Student: How does an antibody grip a surface where greasy side chains sit among charges of both signs? It must cover the former without stranding the latter away from water. That is the problem posed by this site on the histone acetyltransferase Rv0428c-like SH3 domain-containing protein from Actinomycetes.

The target sequence: MRITGSDVGRRVSVRRVLEVGPEGRPVFGDVVGELLSWTDGRLAVRRRDGAVVEVDERALVAGKTVPPPPARRGRRRGAGGDG

The starting antibody Fv: VH: QVQLVQSGAEVKKPGASVKVSCKASGYTFTNYIIHWVRQAPGQGLEWMGRINLYFNLIKYAPRLQDRVTMTRDTSTSTVYMELSSLRSEDTAVYYCARSFVFTGLDYWGQGTTVTVSS VL: DVVMTQSPLSLPVTLGQPASISCKSSQSLFNSNIGNLLHWFQQRPGQSPRRLIYKASNRSSGVPDRFSGSGSGTDFTLKISRVEAEDVGVYYCMQSKQQTPTFGQGTRLEIK

Co-folded model of the target and the binder:
């Protein structure tokens, strides 16, 4: 349903308000990536390109966990690993 | 059309608690943040805290965090603010107010007078 | 905490004359994505506050065009081009840049 601080470490999709136009119309944007932290009223999401996007929780409109991307570009857990 | 209707005036003794309600109508309740702001007689405005109603994310003013509790009931579109261990300096009008993101407090309730006296 | 300082605290004005209220913050209220997170409220005698201006310069719906806001960063101004009797009340600025919003002390506008 909705993301919480317990979702740190999971891949999330977050919609937030980017700006409010002169007529009061919001402009929304989505960020998808790993939820790195959620502290002091701020979320940090690392996108696939490595950029970290900080989101003020006051701007949050929606958020959910999403499945891992197909195993074409993901970090390989256990790759080359004999434990 | 947007309305925030608060519960009626309260008279309390020091050490008691008070719970004020704020019922919202005319908009999608969970899309907005509700704040509580109080005003002591003849004084300015003091922010008490906010609740993000979709995520149930709460932030309290540091001076009050040990005594204030905010809750919501989405089925009745109502937010509650409870202040415990009341003191005479808690005598004030208590307002709920709505915000959408970064646009400030766009609609305010009518206020609830809480009087704390011995 | 961001300290918000209003001046003057008491503002007697002759009907039909302009009024100007200053609000200064101890830290910049500018956000590069959102703008200036400074808002103005009016509280008429015996009433709840109402929002006049949001994000420094955006007039709320239903607010007469004689009200305007300006400024950036740490210095902001609310102007009333011609004061009317209904403008009597207390005016507050508020910052929402930080997670804990803070208000100015208020400016009481009166007709002299």
């Amino acid at each position: 349903m909705r993301i919480t601080g317990s979702d740190v470490g999971r891949r999330v999709s977050v919609r937030r308000v980017l700006e409010v136009g002169p007529e009061g119309r919001p402009v929304f944007g989505d960020v998808v990536g790993e939820l790195l932290s959620w502290t002091d009223g701020r979320l940090a999401v690392r996108r696939r390109d490595g950029a970290v996007v900080e989101v003020d929780e006051r701007a949050l409109v929606a958020g959910k966990t999403v499945p891992p991307p197909p195993a074409r570009r993901g970090r390989r857990r256990g790759a080359g690993g004999d434990g | 059309q947007v309305q925030l209707v608060q519960s009626g005036a309260e008279v309390k003794k020091p050490g008691a608690s008070v719970k004020v309600s704020c019922k919202a109508s005319g908009y999608t309740f969970t899309n907005y943040i509700i704040h509580w702001v109080r005003q002591a007689p003849g004084q300015g405005l003091e922010w008490m805290g906010r609740i993000n109603l979709y995520f149930n994310l709460i932030k309290y003013a540091p001076r009050l965090q040990d005594r204030v509790t905010m809750t919501r009931d989405t089925s009745t579109s109502t937010v509650y603010m409870e202040l415990s261990s009341l003191r005479s300096e808690d005598t004030a009008v208590y307002y709920c107010a709505r915000s959408f993101v970064f646009t400030g407090l766009d609609y305010w309730g009518q206020g609830t007078t809480v009087t704390v006296s011995s | 905490d961001v300290v918000m300082t209003q001046s003057p605290l008491s503002l007697p004005v002759t009907l039909g004359q302009p009024a100007s209220i200053s609000c200064k913050s101890s830290q910049s209220l500018f956000n590069s994505n959102i703008g200036n997170l400074l808002h103005w409220f009016q509280q008429r005698p015996g009433q709840s506050p109402r929002r006049l201006i949001y994000k420094a310069s955006n007039r709320s719906s239903g607010v007469p065009d004689r009200f305007s806001g300006s400024g950036s960063g740490t210095d902001f101004t609310l102007k009333i081009s011609r004061v009317e009797a209904e403008d009597v009340g207390v005016y507050y600025c508020m910052q929402s840049k930080q997670q804990t919003p803070t208000f100015g002390q208020g400016t009481r506008l009166e007709i002299k």

Tutor: Every structure and binding effect here is computed rather than measured. Binder residues carry HC for heavy chain or LC for light chain, numbered sequentially along each. At the start, the heavy-chain loops cover nonpolar patches, HC Arg50 forms a salt bridge with target Glu57, and the CDR-L3 backbone hydrogen-bonds to target Arg58.

Student: Is glutamate in place of HC Thr103 good or bad for binding?

Tutor: Bad, by prediction. This CDR-H3 threonine rests against target Val20, while the glutamate variant has no reliable pose. A charge probably suits that nonpolar neighbour poorly.

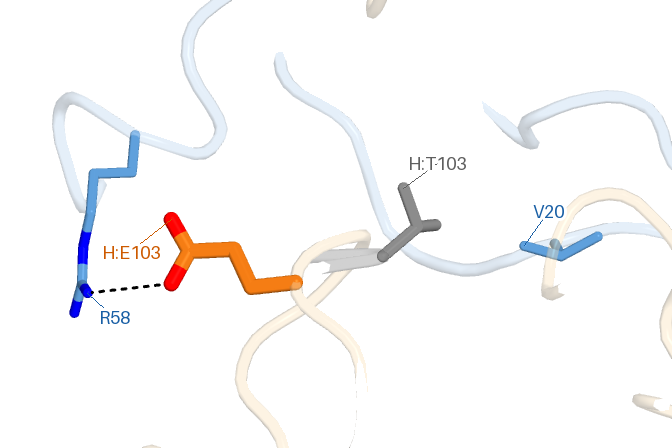
Glutamate in place of HC Thr103 near target Val20 and Arg58, with the old side chain gray, the new one orange and target residues blue. The close-ups each come from a single predicted structure, whose polar contacts are dashed; the text follows the consensus of the predictions, so the two can differ.

Student: What does tryptophan in place of HC Phe100 do to affinity?

Tutor: Nothing meaningful; predicted affinity holds steady. In CDR-H3, the larger ring keeps phenylalanine's contact with target Pro26 and also reaches Val17, to no evident benefit. Phenylalanine stays.

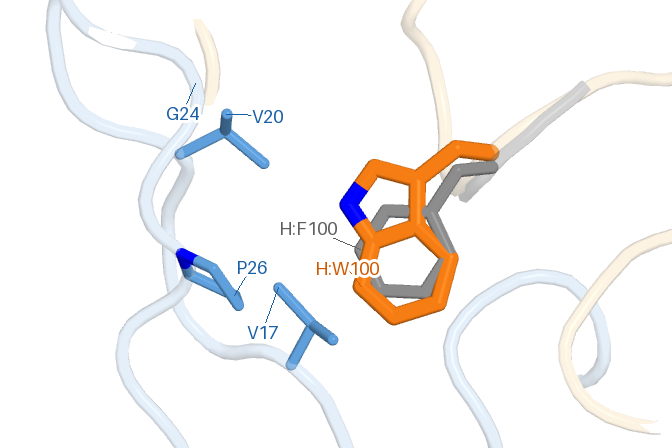
Tryptophan in place of HC Phe100, with target Val17 and Pro26.

Student: If we put serine in place of HC Phe55, do we lose affinity?

Tutor: Yes, computed affinity falls. This CDR-H2 ring lies against target Arg2, Leu60 and Ala62. Small, polar serine presumably cannot replace that packing, and the variant's placement is uncertain.

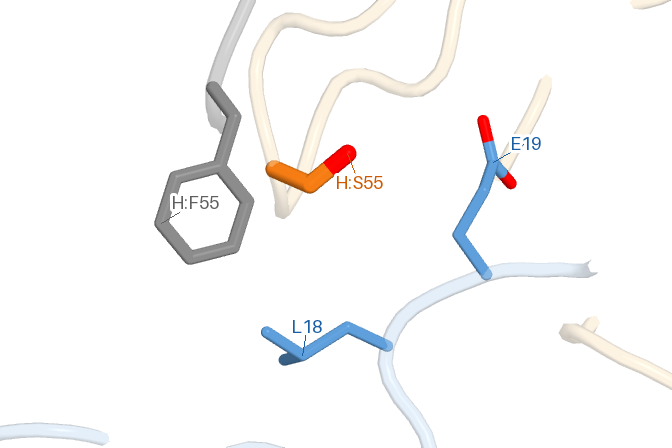
Serine in place of HC Phe55, with target Leu18 and Glu19 and the old binder laid onto the new pose.

Student: Does serine in place of LC Gln99 make a stronger binder or a weaker one?

Tutor: A weaker one, as modelled. This CDR-L3 glutamine touches target Gly41 and hydrogen-bonds to Asp56. Serine may be too short to do the same, though there is no dependable structure to check.

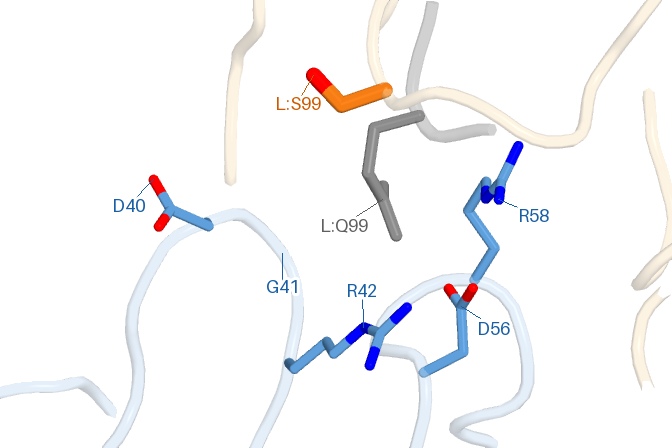
Serine in place of LC Gln99, with target Gly41 and Asp56.

Student: Good or bad for binding: alanine in place of LC Gln99?

Tutor: Predicted to be bad. The pose is again unsettled, but a methyl group cannot hydrogen-bond to target Asp56, which fits a need for both reach and polarity.

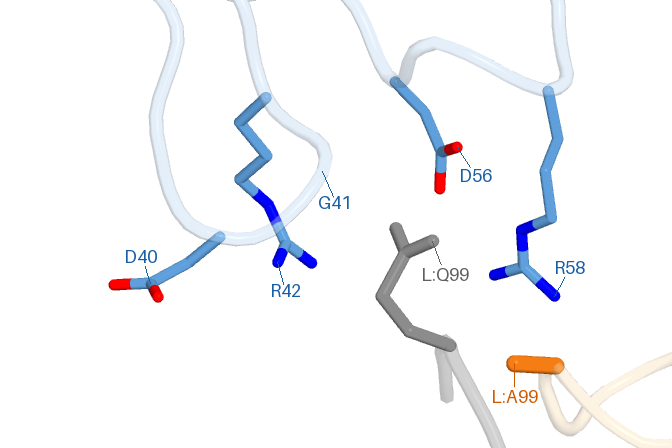
Alanine in place of LC Gln99, with target Gly41 and Asp56.

Student: How does tyrosine in place of HC Phe55 affect affinity?

Tutor: It lowers predicted affinity and leaves no trustworthy pose. Tyrosine adds only a hydroxyl, so, taken with serine, it suggests that the patch at target Leu60 and Ala62 prefers a wholly nonpolar partner.

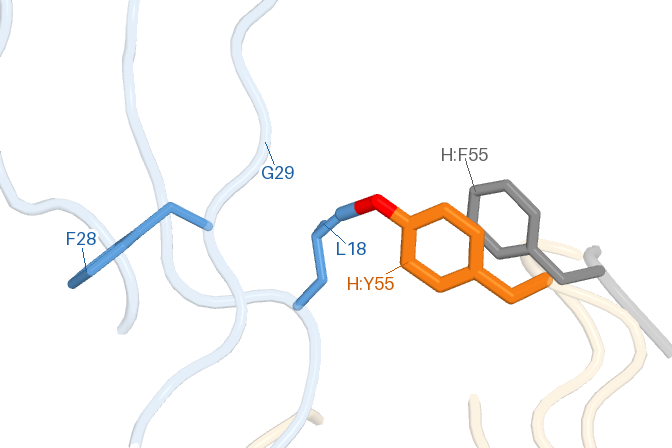
Tyrosine in place of HC Phe55, with target Leu18 and Phe28 and the old binder laid onto the new pose.

Student: With valine in place of LC Asn33, do we lose affinity?

Tutor: Yes, it is expected to fall. This CDR-L1 asparagine only grazes target Leu18 and Glu19, and the valine variant cannot be placed reliably, so the contacts don't explain the loss.

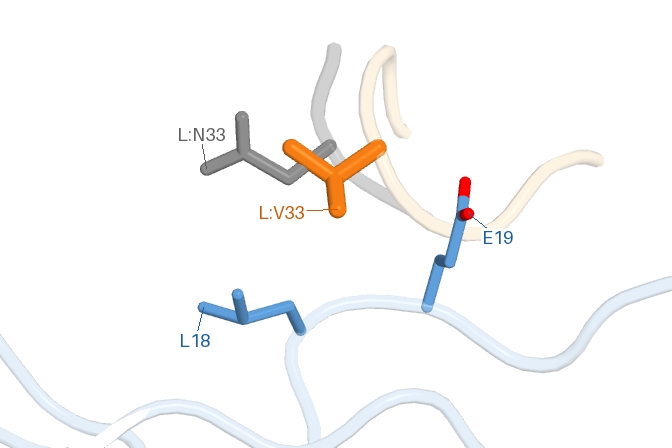
Valine in place of LC Asn33, with target Leu18 and Glu19.

Student: Is the variant with isoleucine in place of HC Tyr54 stronger or weaker?

Tutor: Stronger, by prediction, and it becomes the best design so far. This CDR-H2 position keeps its backbone hydrogen bond to target Arg2, while its packing shifts from Arg2 to Val61. HC Phe102 loses contact with target Arg58, but HC Arg72 no longer sits close to target Arg2, which may ease repulsion between positive charges.

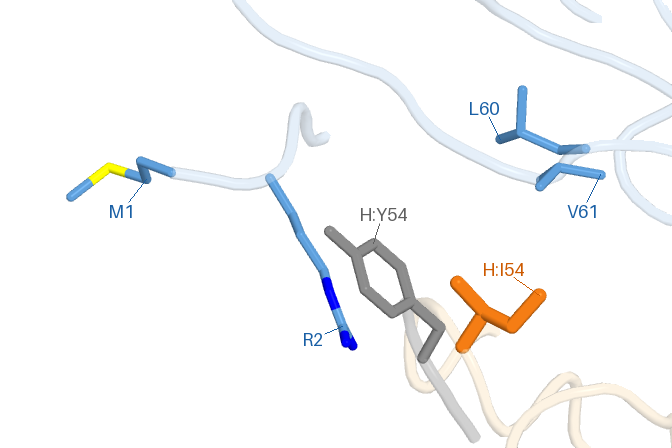
Isoleucine in place of HC Tyr54, with target Arg2 and Val61.

Student: Is glutamate in place of HC Ile54 good or bad?

Tutor: Very bad for predicted binding, with no convincing pose. An acid might seem a natural partner for target Arg2, but isoleucine also touches Val61, and a charge there may be costly to strip of water. Isoleucine stays.

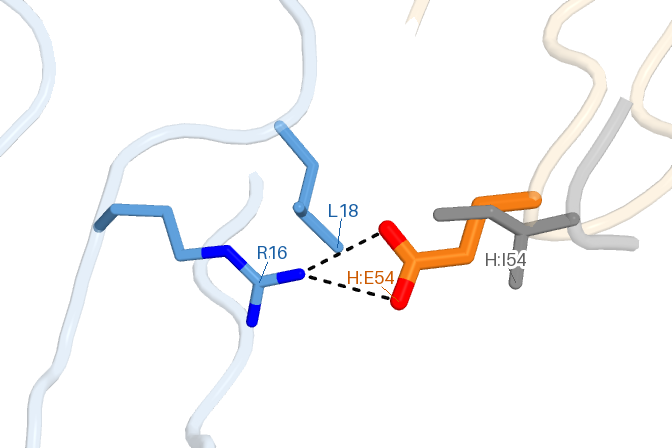
Glutamate in place of HC Ile54, with target Arg16 and Leu18 and the old binder laid onto the new pose.

Student: What does histidine in place of HC Asn52 do to affinity?

Tutor: It raises computed affinity, and the mutation is carried forward. In CDR-H2, asparagine hydrogen-bonds to the backbone of target Glu57. Histidine bonds to the backbone of Leu60 instead and leans against Arg58, so the gain may come from one ring supplying both polarity and packing.

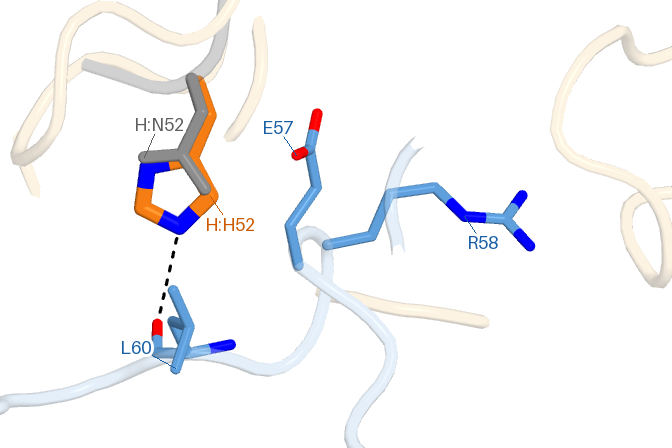
Histidine in place of HC Asn52, with target Glu57, Arg58 and Leu60.

Student: If we put threonine in place of LC Gln99, do we lose affinity?

Tutor: Yes, modelled affinity drops. Glutamine now hydrogen-bonds to both target Asp56 and the Gly41 backbone, whereas threonine merely brushes Asp40, Gly41 and Arg58. HC Phe100 also loses target Val17. Like serine and alanine, threonine seems too short.

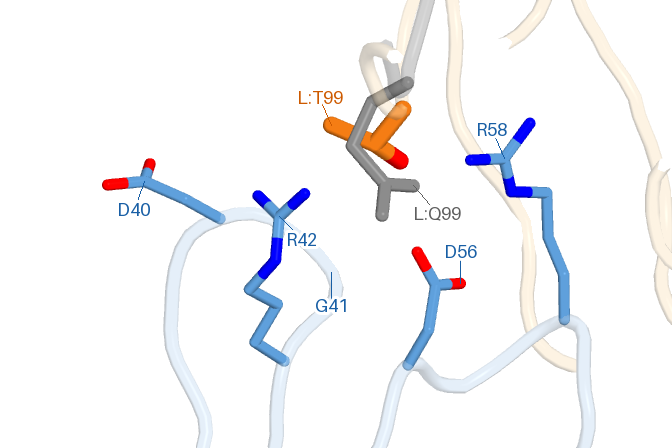
Threonine in place of LC Gln99, with target Gly41, Asp56 and Arg58.

Student: Stronger or weaker than the best design so far: phenylalanine in place of HC Leu57?

Tutor: Weaker, in the prediction. This CDR-H2 leucine nestles against target Trp38 and Glu57. Phenylalanine keeps both and adds Leu60, so the contacts alone don't account for it; perhaps the rigid ring fits less comfortably.

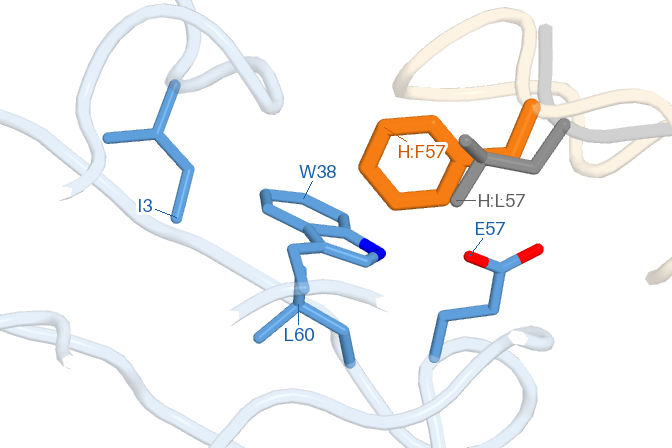
Phenylalanine in place of HC Leu57, with target Trp38, Glu57 and Leu60.

Student: Good or bad for binding: glutamate in place of HC Ser99?

Tutor: Good, by a large predicted margin, and we keep it. Neither residue makes a lasting target contact from this CDR-H3 position. Elsewhere, HC His52 gains packing with target Leu60 and HC Val101 with target Arg58, while HC Phe102 trades target Asp56 for Val17. The effect may be indirect, through loop shape or charge balance, but the cause is unclear.

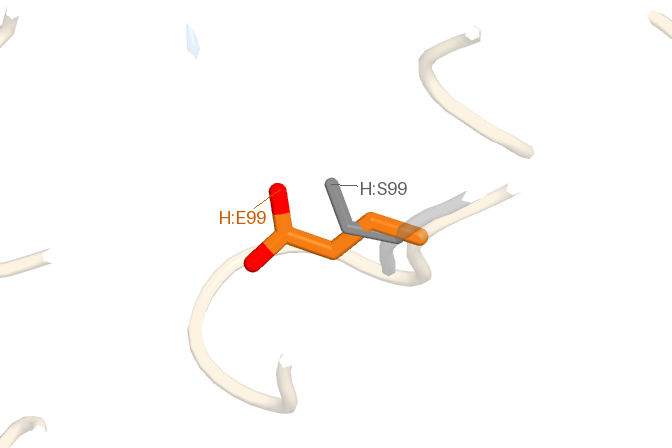
Glutamate in place of HC Ser99, with no target residue close enough to draw.

Student: What happens to affinity with leucine in place of LC Asn58?

Tutor: Nothing meaningful is predicted, so asparagine stays. Either residue just skims target Pro22 from CDR-L2. Some contacts disappear elsewhere, including the hydrogen bond from LC Tyr54 to target Gly24, without evident cost.

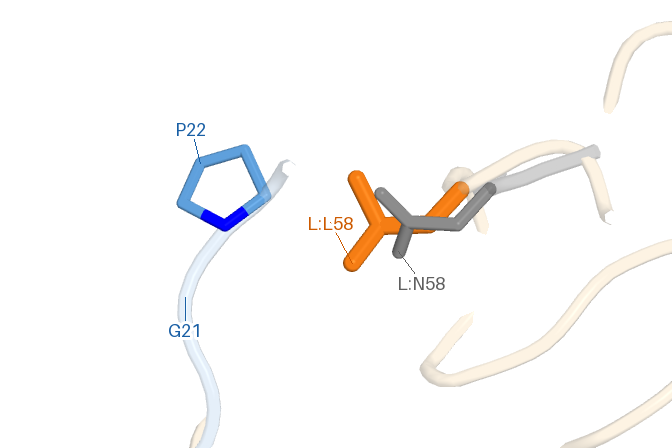
Leucine in place of LC Asn58, with target Gly21 and Pro22.

Student: Do we lose affinity with tyrosine in place of HC Val101?

Tutor: No, computed affinity is about the same. This CDR-H3 valine touches target Val17, Arg58 and Ala59; tyrosine keeps Val17 and swaps the others for Pro26, Phe28 and Val61. HC Phe102 gains packing, but losses include the backbone hydrogen bond between HC Ile54 and target Arg2. The changes may cancel, and valine stays.

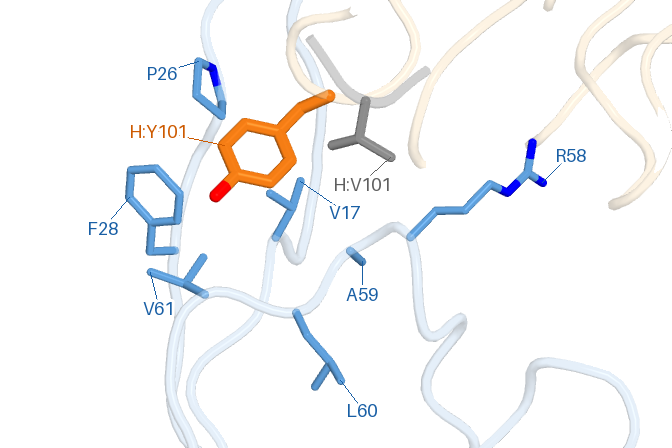
Tyrosine in place of HC Val101, with target Val17, Pro26, Phe28 and Val61.

Student: Does proline in place of HC Val101 give a stronger binder or a weaker one?

Tutor: Neither; it is predicted to bind equivalently and is not adopted. Also compact and nonpolar, proline keeps target Val17, Arg58 and Ala59, which apparently suffices despite some lost packing by HC Phe102 and LC Gln99.

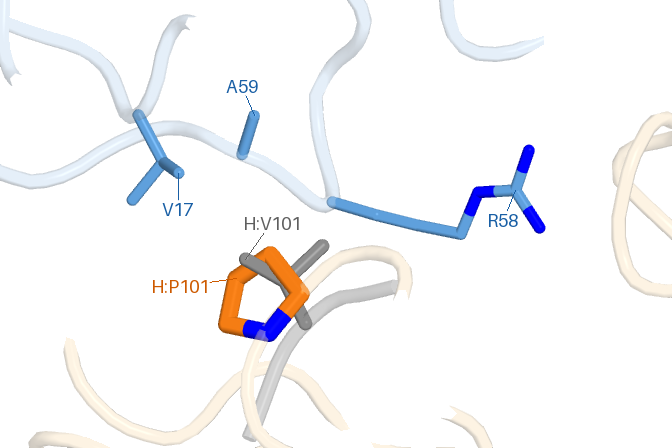
Proline in place of HC Val101, with target Val17, Arg58 and Ala59.

Student: Is serine in place of LC Tyr54 good or bad for binding?

Tutor: Neither, as modelled, so tyrosine remains. This framework residue hydrogen-bonds to the backbone of target Gly24, while serine makes no consistent contact. LC Asn58 settles against target Pro22 and some heavy-chain packing is lost. The hydrogen bond appears dispensable.

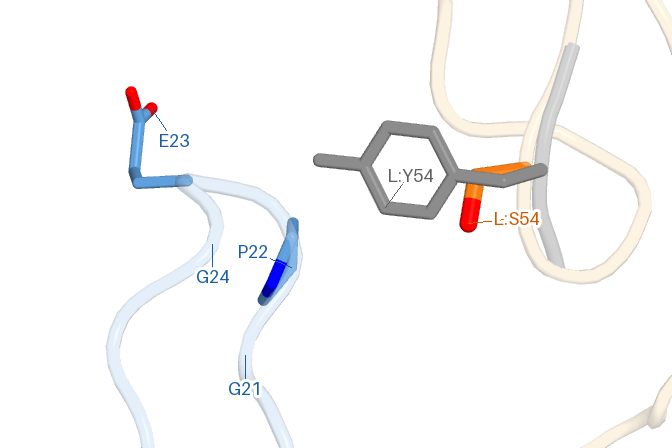
Serine in place of LC Tyr54, with target Pro22 and Gly24.

Student: Which variant ranks highest overall?

Tutor: The one with isoleucine in place of HC Tyr54, histidine in place of HC Asn52 and glutamate in place of HC Ser99. It is predicted to bind far better than the start, with a confidently modelled interface.

Its sequence: VH: QVQLVQSGAEVKKPGASVKVSCKASGYTFTNYIIHWVRQAPGQGLEWMGRIHLIFNLIKYAPRLQDRVTMTRDTSTSTVYMELSSLRSEDTAVYYCAREFVFTGLDYWGQGTTVTVSS VL: DVVMTQSPLSLPVTLGQPASISCKSSQSLFNSNIGNLLHWFQQRPGQSPRRLIYKASNRSSGVPDRFSGSGSGTDFTLKISRVEAEDVGVYYCMQSKQQTPTFGQGTRLEIK

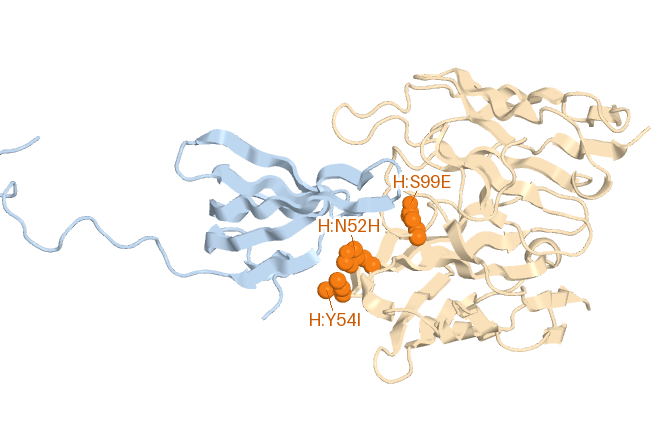
The whole final complex, with the target pale blue, the binder pale orange and side chains that differ from the start as orange spheres.

Student: So what does this target want from a binder?

Tutor: The predictions favor nonpolar side chains of the right shape in CDR-H2: HC Ile54 and HC Phe55 around target Arg2 and Leu60 to Ala62, and HC Leu57 against Trp38. HC Phe100 through HC Thr103 cover target Val17, Val20, Pro26 and Ala59, with some freedom of size at HC positions 100 and 101.

Among polar groups, they favor HC His52 at the target's Leu60 backbone, the long reach of LC Gln99 to Asp56 and Gly41, and HC Glu99 behind the contact surface. The salt bridge to target Glu57 and the CDR-L3 backbone bonds to Arg58 persist, though no variant tests them directly.

They disfavor glutamate at HC positions 54 and 103, hydroxyl-bearing replacements for HC Phe55, phenylalanine in place of HC Leu57, valine in place of LC Asn33, and shortening LC Gln99. Touching more of the target does not by itself improve predicted binding.